# Redesigning a minibinder against a DUF4180 domain-containing protein

The target is a DUF4180 domain-containing protein from a Spirochaetota bacterium.

Target sequence: MQFEKRDSPVGTVAVVTMLTNRIEDTGDFLDVLASGASDALVLKVEHLNPAFFDLKTGIAGDMLQKVSTYGKRLLIVGDFDDVESEALRDFIRESNRTGRGVFSNSLETGIAALR

Starting minibinder: MTLDEALDFLKKELEEIEKNSEGMSLEERKEYLIEKLKEVKKKAYEFYDEFGDPVFLLIFYQYEEKPLDSFGDEAAEKLIKKIN

Computed backbone of the complex, before any changes:
């Protein structure tokens, strides 16, 4: 896996530029989070198992609990305008408001929103 | 209480609610789940406010859906609206 290192309001950022395999579960996510070795991690939506966005699978909760426990920040870059789940839309809105986990269609805007 | 301990508390509360509901009639289970999930929702928002971390809301939303699966999609949506 390969990263581009950036600066942000929260410190260093590891932007994932290449993954051999997409992140399927929490174990894969922790490997990427640890390998980035930064204050924040940036992923694209396509780096994640689509099941991340199906709340009843529990995958999003498991992964984001780890981010919180380790005191890290997360940015996911993608298109979130089409999210149909009301609960997921509400969570994304609240997460974006806090800046601890940012969901944005722009890498630069997303990095600047991290808090 | 640490953030991790607060998350574990919510997860255990939600798991206990699901377990306790398994032996109930459908109508008893519906009333039980509405009451208990409202209580846990309130706690999740209190932790969210205390720790400044929206992960508490995510944990609640994920576990809310599990015990409601047995009611079918339409009934579960109505229950979620009553809880939220």
């Amino acid at each position: 896996m390969q990263f581009e290192k950036r600066d942000s309001p929260v410190g260093t950022v590891a932007v994932v530029t290449m993954l051999t395999n997409r992140i399927e579960d929490t174990g894969d996510f922790l490997d990427v989070l640890a390998s980035g070795a930064s204050d924040a991690l940036v992923l694209k939506v396509e780096h994640l198992n689509p099941a991340f966005f199906d709340l009843k699978t529990g995958i999003a909760g498991d992964m984001l609990q780890k981010v919180s426990t380790y005191g890290k920040r997360l940015l996911i870059v993608g298109d979130f305008d089409d999210v149909e789940s009301e609960a997921l839309r509400d969570f994304i809105r609240e997460s974006n408001r806090t800046g601890r986990g940012v969901f944005s269609n722009s890498l630069e805007t997303g990095i600047a929103a991290l808090r | 209480m640490t953030l991790d301990e607060a998350l574990d508390f919510l997860k255990k509360e939600l798991e206990e609610i699901e377990k306790n509901s398994e032996g109930m009639s459908l109508e008893e289970r519906k009333e039980y789940l509405i009451e208990k999930l409202k209580e846990v929702k309130k706690k999740a928002y209190e932790f969210y406010d205390e720790f400044g971390d929206p992960v508490f809301l995510l944990i609640f939303y994920q576990y809310e859906e599990k015990p409601l699966d047995s009611f079918g999609d339409e009934a579960a949506e109505k229950l979620i609206k009553k809880i939220n």

Every structure and binding effect here is computed rather than measured, so however plausible, each remains a prediction.

## Variant 1: L3->T

For L3->T, the predicted verdict is a loss. L3, in the binder's first helix, rests against target S68, whereas threonine only grazes that serine. The shorter, more polar side chain probably covers less of the target's surface. The starting design remains the current lead.

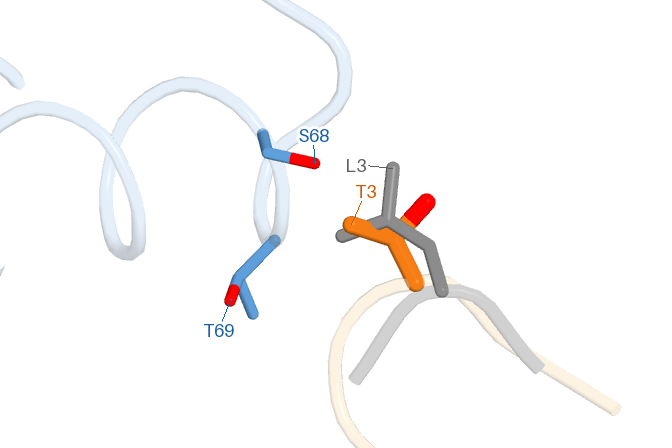
L3->T near target S68 and T69, with the old side chain in gray, the new one in orange and target residues in blue. In every panel, a dashed line is a polar contact in that particular model; only those that persist from model to model count as bonds in the text.

## Variant 2: L58->A + K66->R

The binder is changed by L58->A + K66->R, and the predicted result is stronger binding. Both positions lie in its third helix. L58 touches target A60, G61, L64 and F91, and alanine keeps only the contact with F91. K66 has no stable partner, while arginine lies against target K56, presumably using its long side chain as a packing surface, since both are positive.

Elsewhere, binder D53 gains a salt bridge to target R100, binder V55 meets target Q65, and binder Y48 hydrogen-bonds to the backbone of target E94. Binder Q62 loses its bond to the backbone of target G61. A smaller residue at 58 may let the helix settle differently, but neither replacement can be credited separately. Both are carried forward in the new lead.

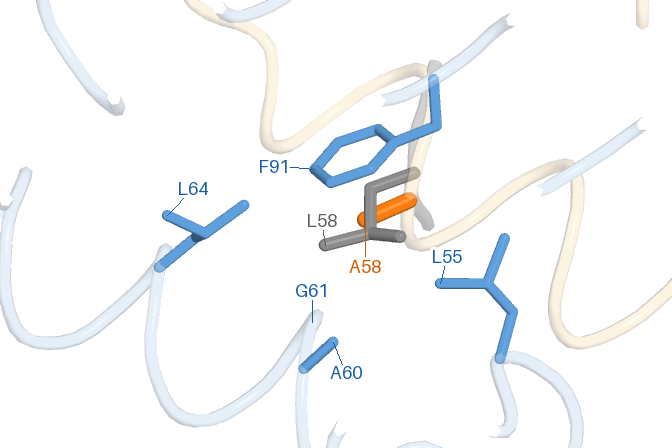
L58->A with target L55, A60, G61, L64 and F91.

## Variant 3: D53->E

If D53->E is tested, it should come out ahead of the current lead. This residue sits in the loop before the binder's third helix. Aspartate already makes a hydrogen bond to target S68 and a salt bridge to target R100. Glutamate keeps both and also packs against S68.

Its extra methylene plausibly lets it reach both partners more comfortably. The binder's second helix adjusts too: Y45 meets target E94, and Y48 trades a hydrogen bond to the E94 side chain for bonds to target T98 and the backbone of target S95. Binder P54 and I59 give up contacts with target T98 and G61, respectively. E53 joins the lead.

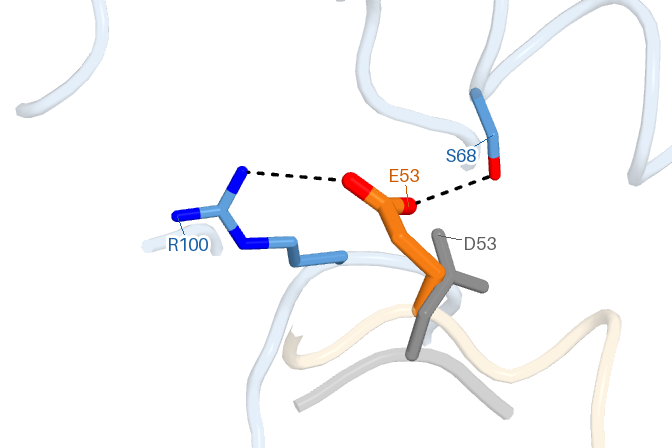
D53->E with target S68 and R100.

## Variant 4: E53->D + S70->A

The E53->D + S70->A variant is predicted to be a far worse binder than the current lead. Aspartate retains the hydrogen bond to target S68 but loses the packing there and the salt bridge to target R100. Binder Y45 and Y48 also give up the contacts that arrived with glutamate.

Position 70, in the binder's third helix, has no lasting target contact as serine or alanine. The shorter acid is the visible suspect, though an indirect cost from A70 cannot be excluded. Neither replacement is kept.

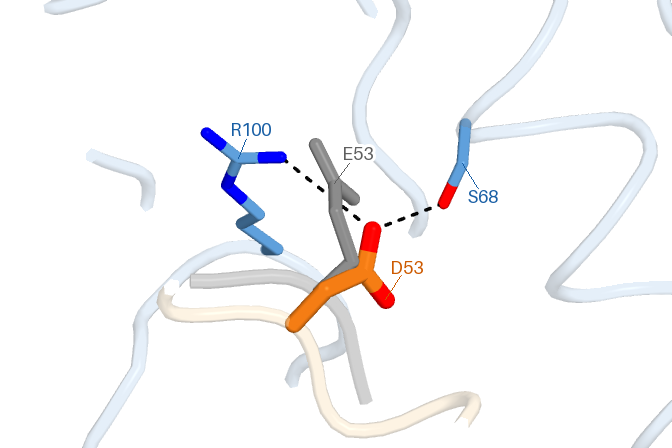
E53->D with target S68 and R100.

## Variant 5: N84->K

With N84->K engineered into the binder, the target should find it an essentially unchanged partner. N84, the binder's last residue, only brushes target E86 and D90. Lysine forms salt bridges with both and packs against E86.

The charges match, so why no gain? Exposed salt bridges compete with water, and fixing a mobile chain end in place costs freedom of movement, which may cancel the benefit. The lead keeps N84.

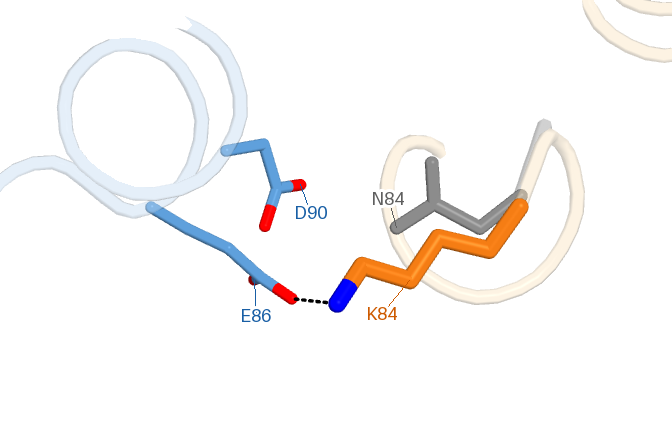
N84->K with target E86 and D90.

## Variant 6: E53->D + Q62->G

For E53->D + Q62->G, the computed verdict is a large loss. This time aspartate holds both the hydrogen bond to target S68 and the salt bridge to target R100, though it loses the packing on S68. That salt bridge alone is evidently not enough.

Q62, in the binder's third helix, lies against target L55, K56 and G58. Glycine has no side chain to fill the space and hardly reaches L55 and K56. It also tends to destabilize helices. Both replacements could contribute, and both are dropped.

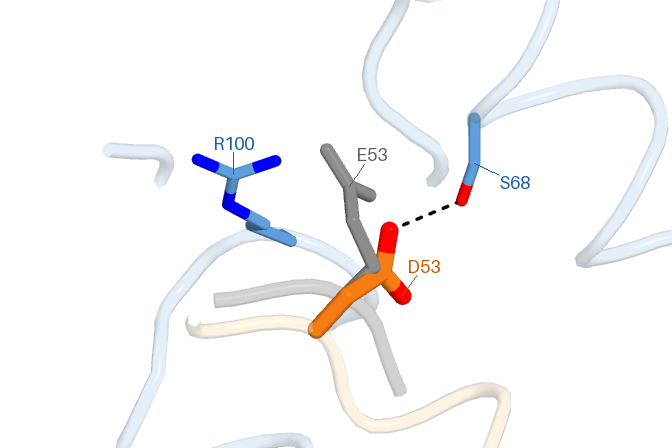
E53->D with target S68 and R100.

## Variant 7: G52->R + L57->V

Changing the binder by G52->R + L57->V has no net predicted effect on binding. Loop residue G52 hydrogen-bonds through its backbone to target T98. Arginine loses that bond and only skims target T98 and R100. In the binder's third helix, valine preserves the packing of L57 against target F91 and E94.

Binder D49 loses its salt bridge to target R97, and binder Y48 switches from target S95 and T98 back to E94. Meanwhile, binder P54 picks up target L64 and T98. These shifts may balance out, and they suggest that Y48's particular hydrogen bonds are negotiable. The lead is unchanged.

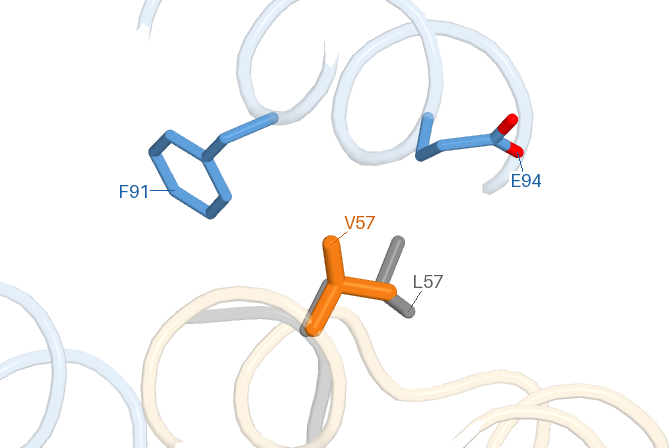
L57->V with target F91 and E94.

## Variant 8: K41->R

Put to the test, K41->R should come out level with the current lead. Neither side chain makes a persistent target contact from this spot in the binder's second helix, and the positive charge is conserved. Binder Y48 loses its bond to the backbone of target S95 at no apparent cost. K41 stays.

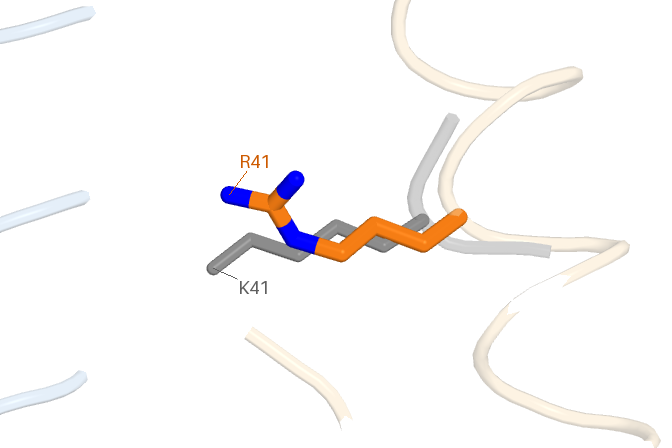
K41->R, with no target residue close enough to draw.

## Variant 9: L3->F + E53->D

Against this target, the L3->F + E53->D variant is modelled as a worse binder than the current lead. Phenylalanine sits against target S68 just as leucine does, and its larger ring finds no new partner. Aspartate again keeps only its hydrogen bond to S68, losing the packing and the salt bridge to target R100.

The contacts point toward position 53 as the cause, leaving the effect of F3 itself unresolved. The lead keeps L3 and E53.

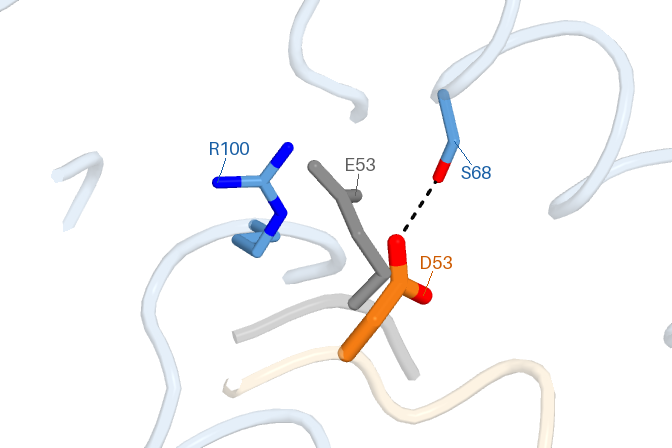
E53->D with target S68 and R100.

## Variant 10: E31->K + Y45->F

Given E31->K + Y45->F, the target is expected to hold the binder about as tightly as before. Both positions are in the binder's second helix. Residue 31 stays clear of the target with either charge. At 45, phenylalanine rests on target E94 as tyrosine does, which suggests that the ring supplies the contact and the hydroxyl is dispensable.

Binder Y61 gains a contact with target D90, while binder P54 loses one with target F91. Neither replacement is adopted.

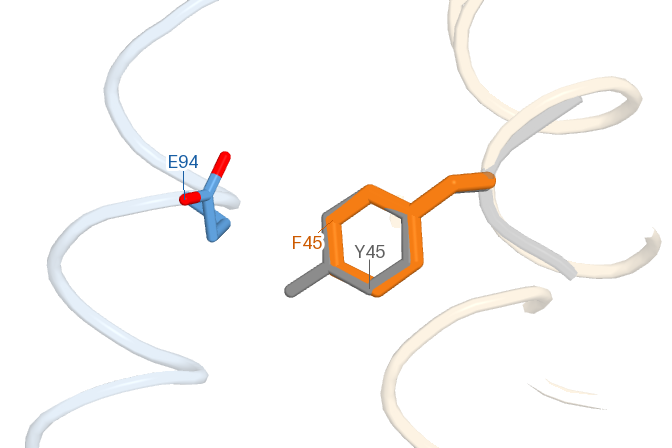
Y45->F with target E94.

## Variant 11: I80->R + N84->K

For I80->R + N84->K, the predicted verdict is neutral. I80, in the binder's fourth helix, makes only glancing contact with target E86, and arginine finds no stable partner despite that nearby acid. K84 again forms salt bridges to target E86 and D90, while binder E77 now sits close to the like-charged E86.

Extra positive charge at this end of the binder seems to buy little, so the lead stays as it is.

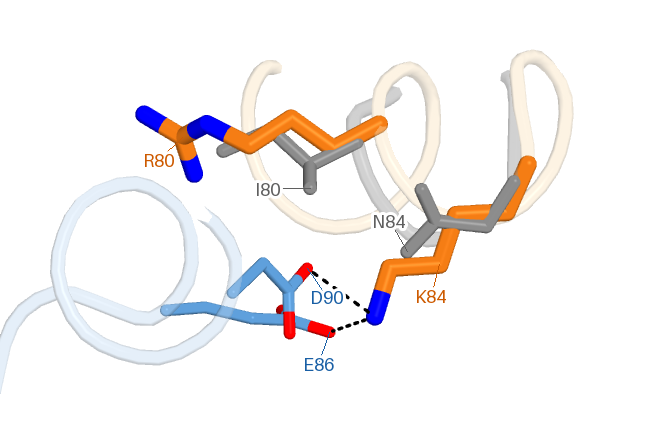
I80->R + N84->K with target E86 and D90.

## Variant 12: E35->K

The binder is changed by E35->K, and no net effect on binding is predicted. This position in its second helix does not engage the target as either glutamate or lysine. With no partner to attract or repel, the charge reversal appears to go unnoticed. E35 is retained.

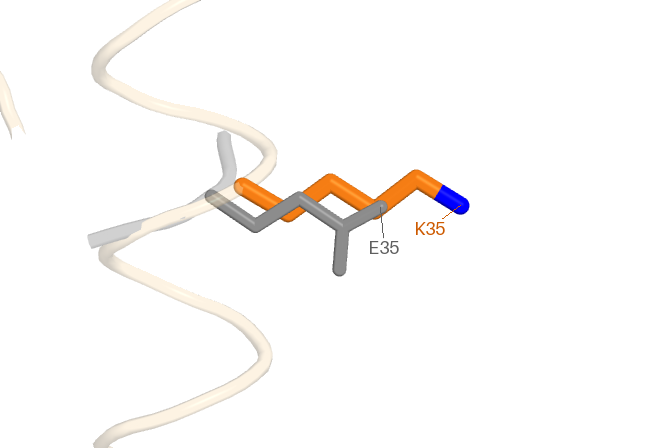
E35->K, with no target residue close enough to draw.

## Variant 13: E53->D + N84->K

If E53->D + N84->K is tested, it should fall behind the current lead. K84 makes its usual salt bridges to target E86 and D90. D53 keeps the hydrogen bond to target S68 but loses the packing there and the salt bridge to target R100.

Because N84->K alone is neutral, the loss most likely belongs to the shorter acid. New salt bridges at the chain end do not make up for a poorer fit in this loop, and the pair is rejected.

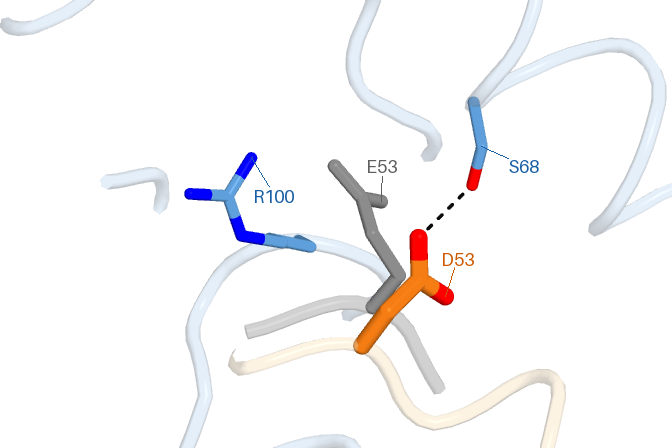
E53->D with target S68 and R100.

## Variant 14: L57->R + E65->I

The L57->R + E65->I variant is computed to bind far worse than the current lead. It has no reliably predicted bound arrangement, so its contacts cannot be read.

In the lead, L57 lies against target F91 and E94. E65, also in the binder's third helix, touches target A87 and sits near the like-charged target D54. Isoleucine would remove that repulsion, but arginine would push a long, charged side chain against a phenylalanine. That mismatch is a plausible cause, although the two effects cannot be separated. Neither replacement is kept.

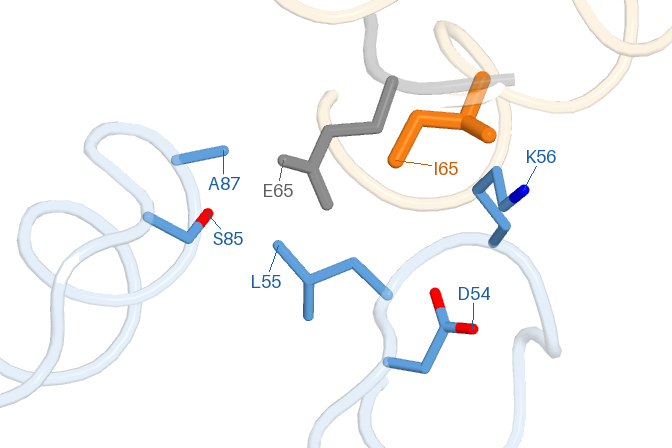
E65->I with target D54, L55, K56, S85 and A87.

## Variant 15: L7->H + E53->S

With L7->H + E53->S built in, the target should find the binder a much looser partner. In the binder's first helix, histidine keeps leucine's packing against target Q65 and adds a hydrogen bond to it, but binder K11 loses its own bond to Q65.

Serine at 53 still hydrogen-bonds to target S68. Short and uncharged, it neither packs there nor pairs with target R100. This fits a preference for glutamate's length and charge, though H7 may share the blame. The lead is unchanged.

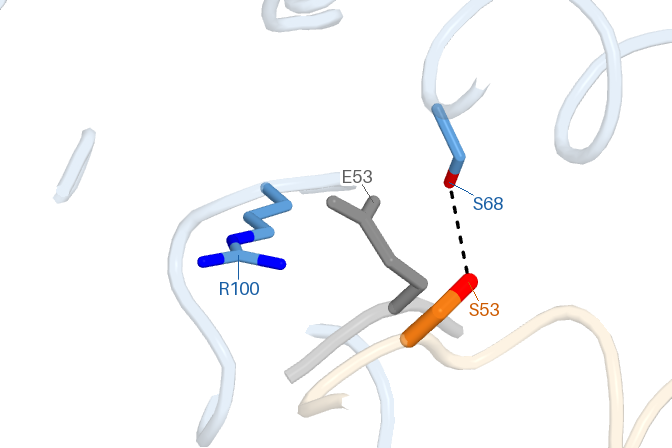
E53->S with target S68 and R100.

## Variant 16: L57->W

For L57->W, the modelled verdict is a large loss. Leucine fits against target F91 and E94, whereas with tryptophan the binder has no dependable placement on the target. The double ring is probably too bulky for this spot, so being hydrophobic is not sufficient. L57 stays.

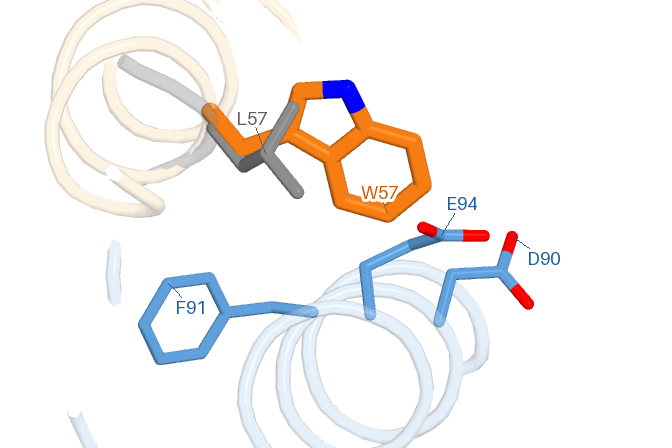
L57->W with target D90, F91 and E94.

## Variant 17: L57->I

The binder is changed by L57->I, and binding is predicted to weaken sharply. Isoleucine loses the contact with target F91 and only brushes target E94. Binder G52 loses its bond to target T98, and binder Y48 shifts from target S95 and T98 to E94 and R97. Binder Y61 gains a hydrogen bond to target D90.

Isoleucine is the same size as leucine, so shape is the likely issue. Branching near the backbone cannot be the whole explanation, since valine is tolerated alongside G52->R. Perhaps the smaller valine can sit against F91 where isoleucine's extra carbon gets in the way. The lead keeps leucine.

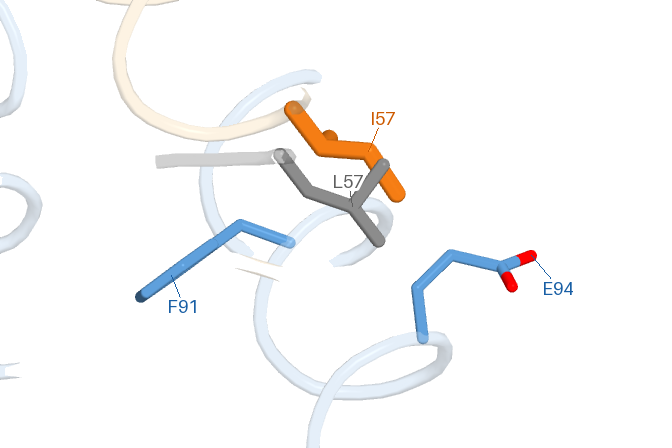
L57->I with target F91 and E94.

## What this target wants from a binder

The best design is variant 3, carrying D53->E + L58->A + K66->R. It is predicted to bind far better than the starting design, with a confidently modelled interface.

Final sequence: MTLDEALDFLKKELEEIEKNSEGMSLEERKEYLIEKLKEVKKKAYEFYDEFGEPVFLAIFYQYEERPLDSFGDEAAEKLIKKIN

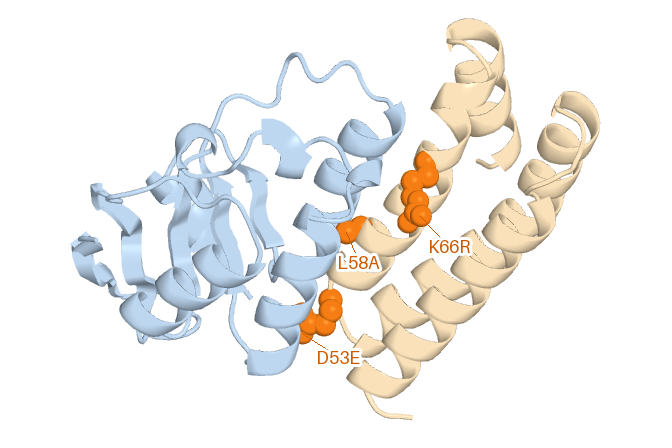
The final complex, with the target in pale blue, the binder in pale orange and the side chains that differ from the start as orange spheres.

The predictions favor a closely fitted nonpolar patch against target F91, formed by binder P54, L57, A58 and Y61, with V55 on target L64. Position 57 does well with leucine and appears to tolerate valine. Beside this patch, position 53 prefers glutamate, long enough to pack against target S68 while pairing with target R100. A58 and R66 are favored as a pair.

Around this center, the models support leucine at binder position 3 against target S68, and aromatic rings at 45 and 48 near target E94. The best design also keeps binder L7 and K11 on target Q65, and binder Q62 against target L55, K56 and G58, though none is tested alone.

The predictions argue against tryptophan or isoleucine at binder position 57, aspartate at 53 and threonine at 3. Arginine at 57, serine at 53 and glycine at 62 are also suspect, but appear only in combinations. Added positive charge at 31, 35, 80 or 84 brings no predicted gain, even where it forms salt bridges. In these models, the target rewards side chains of the right length and shape at the heart of the interface.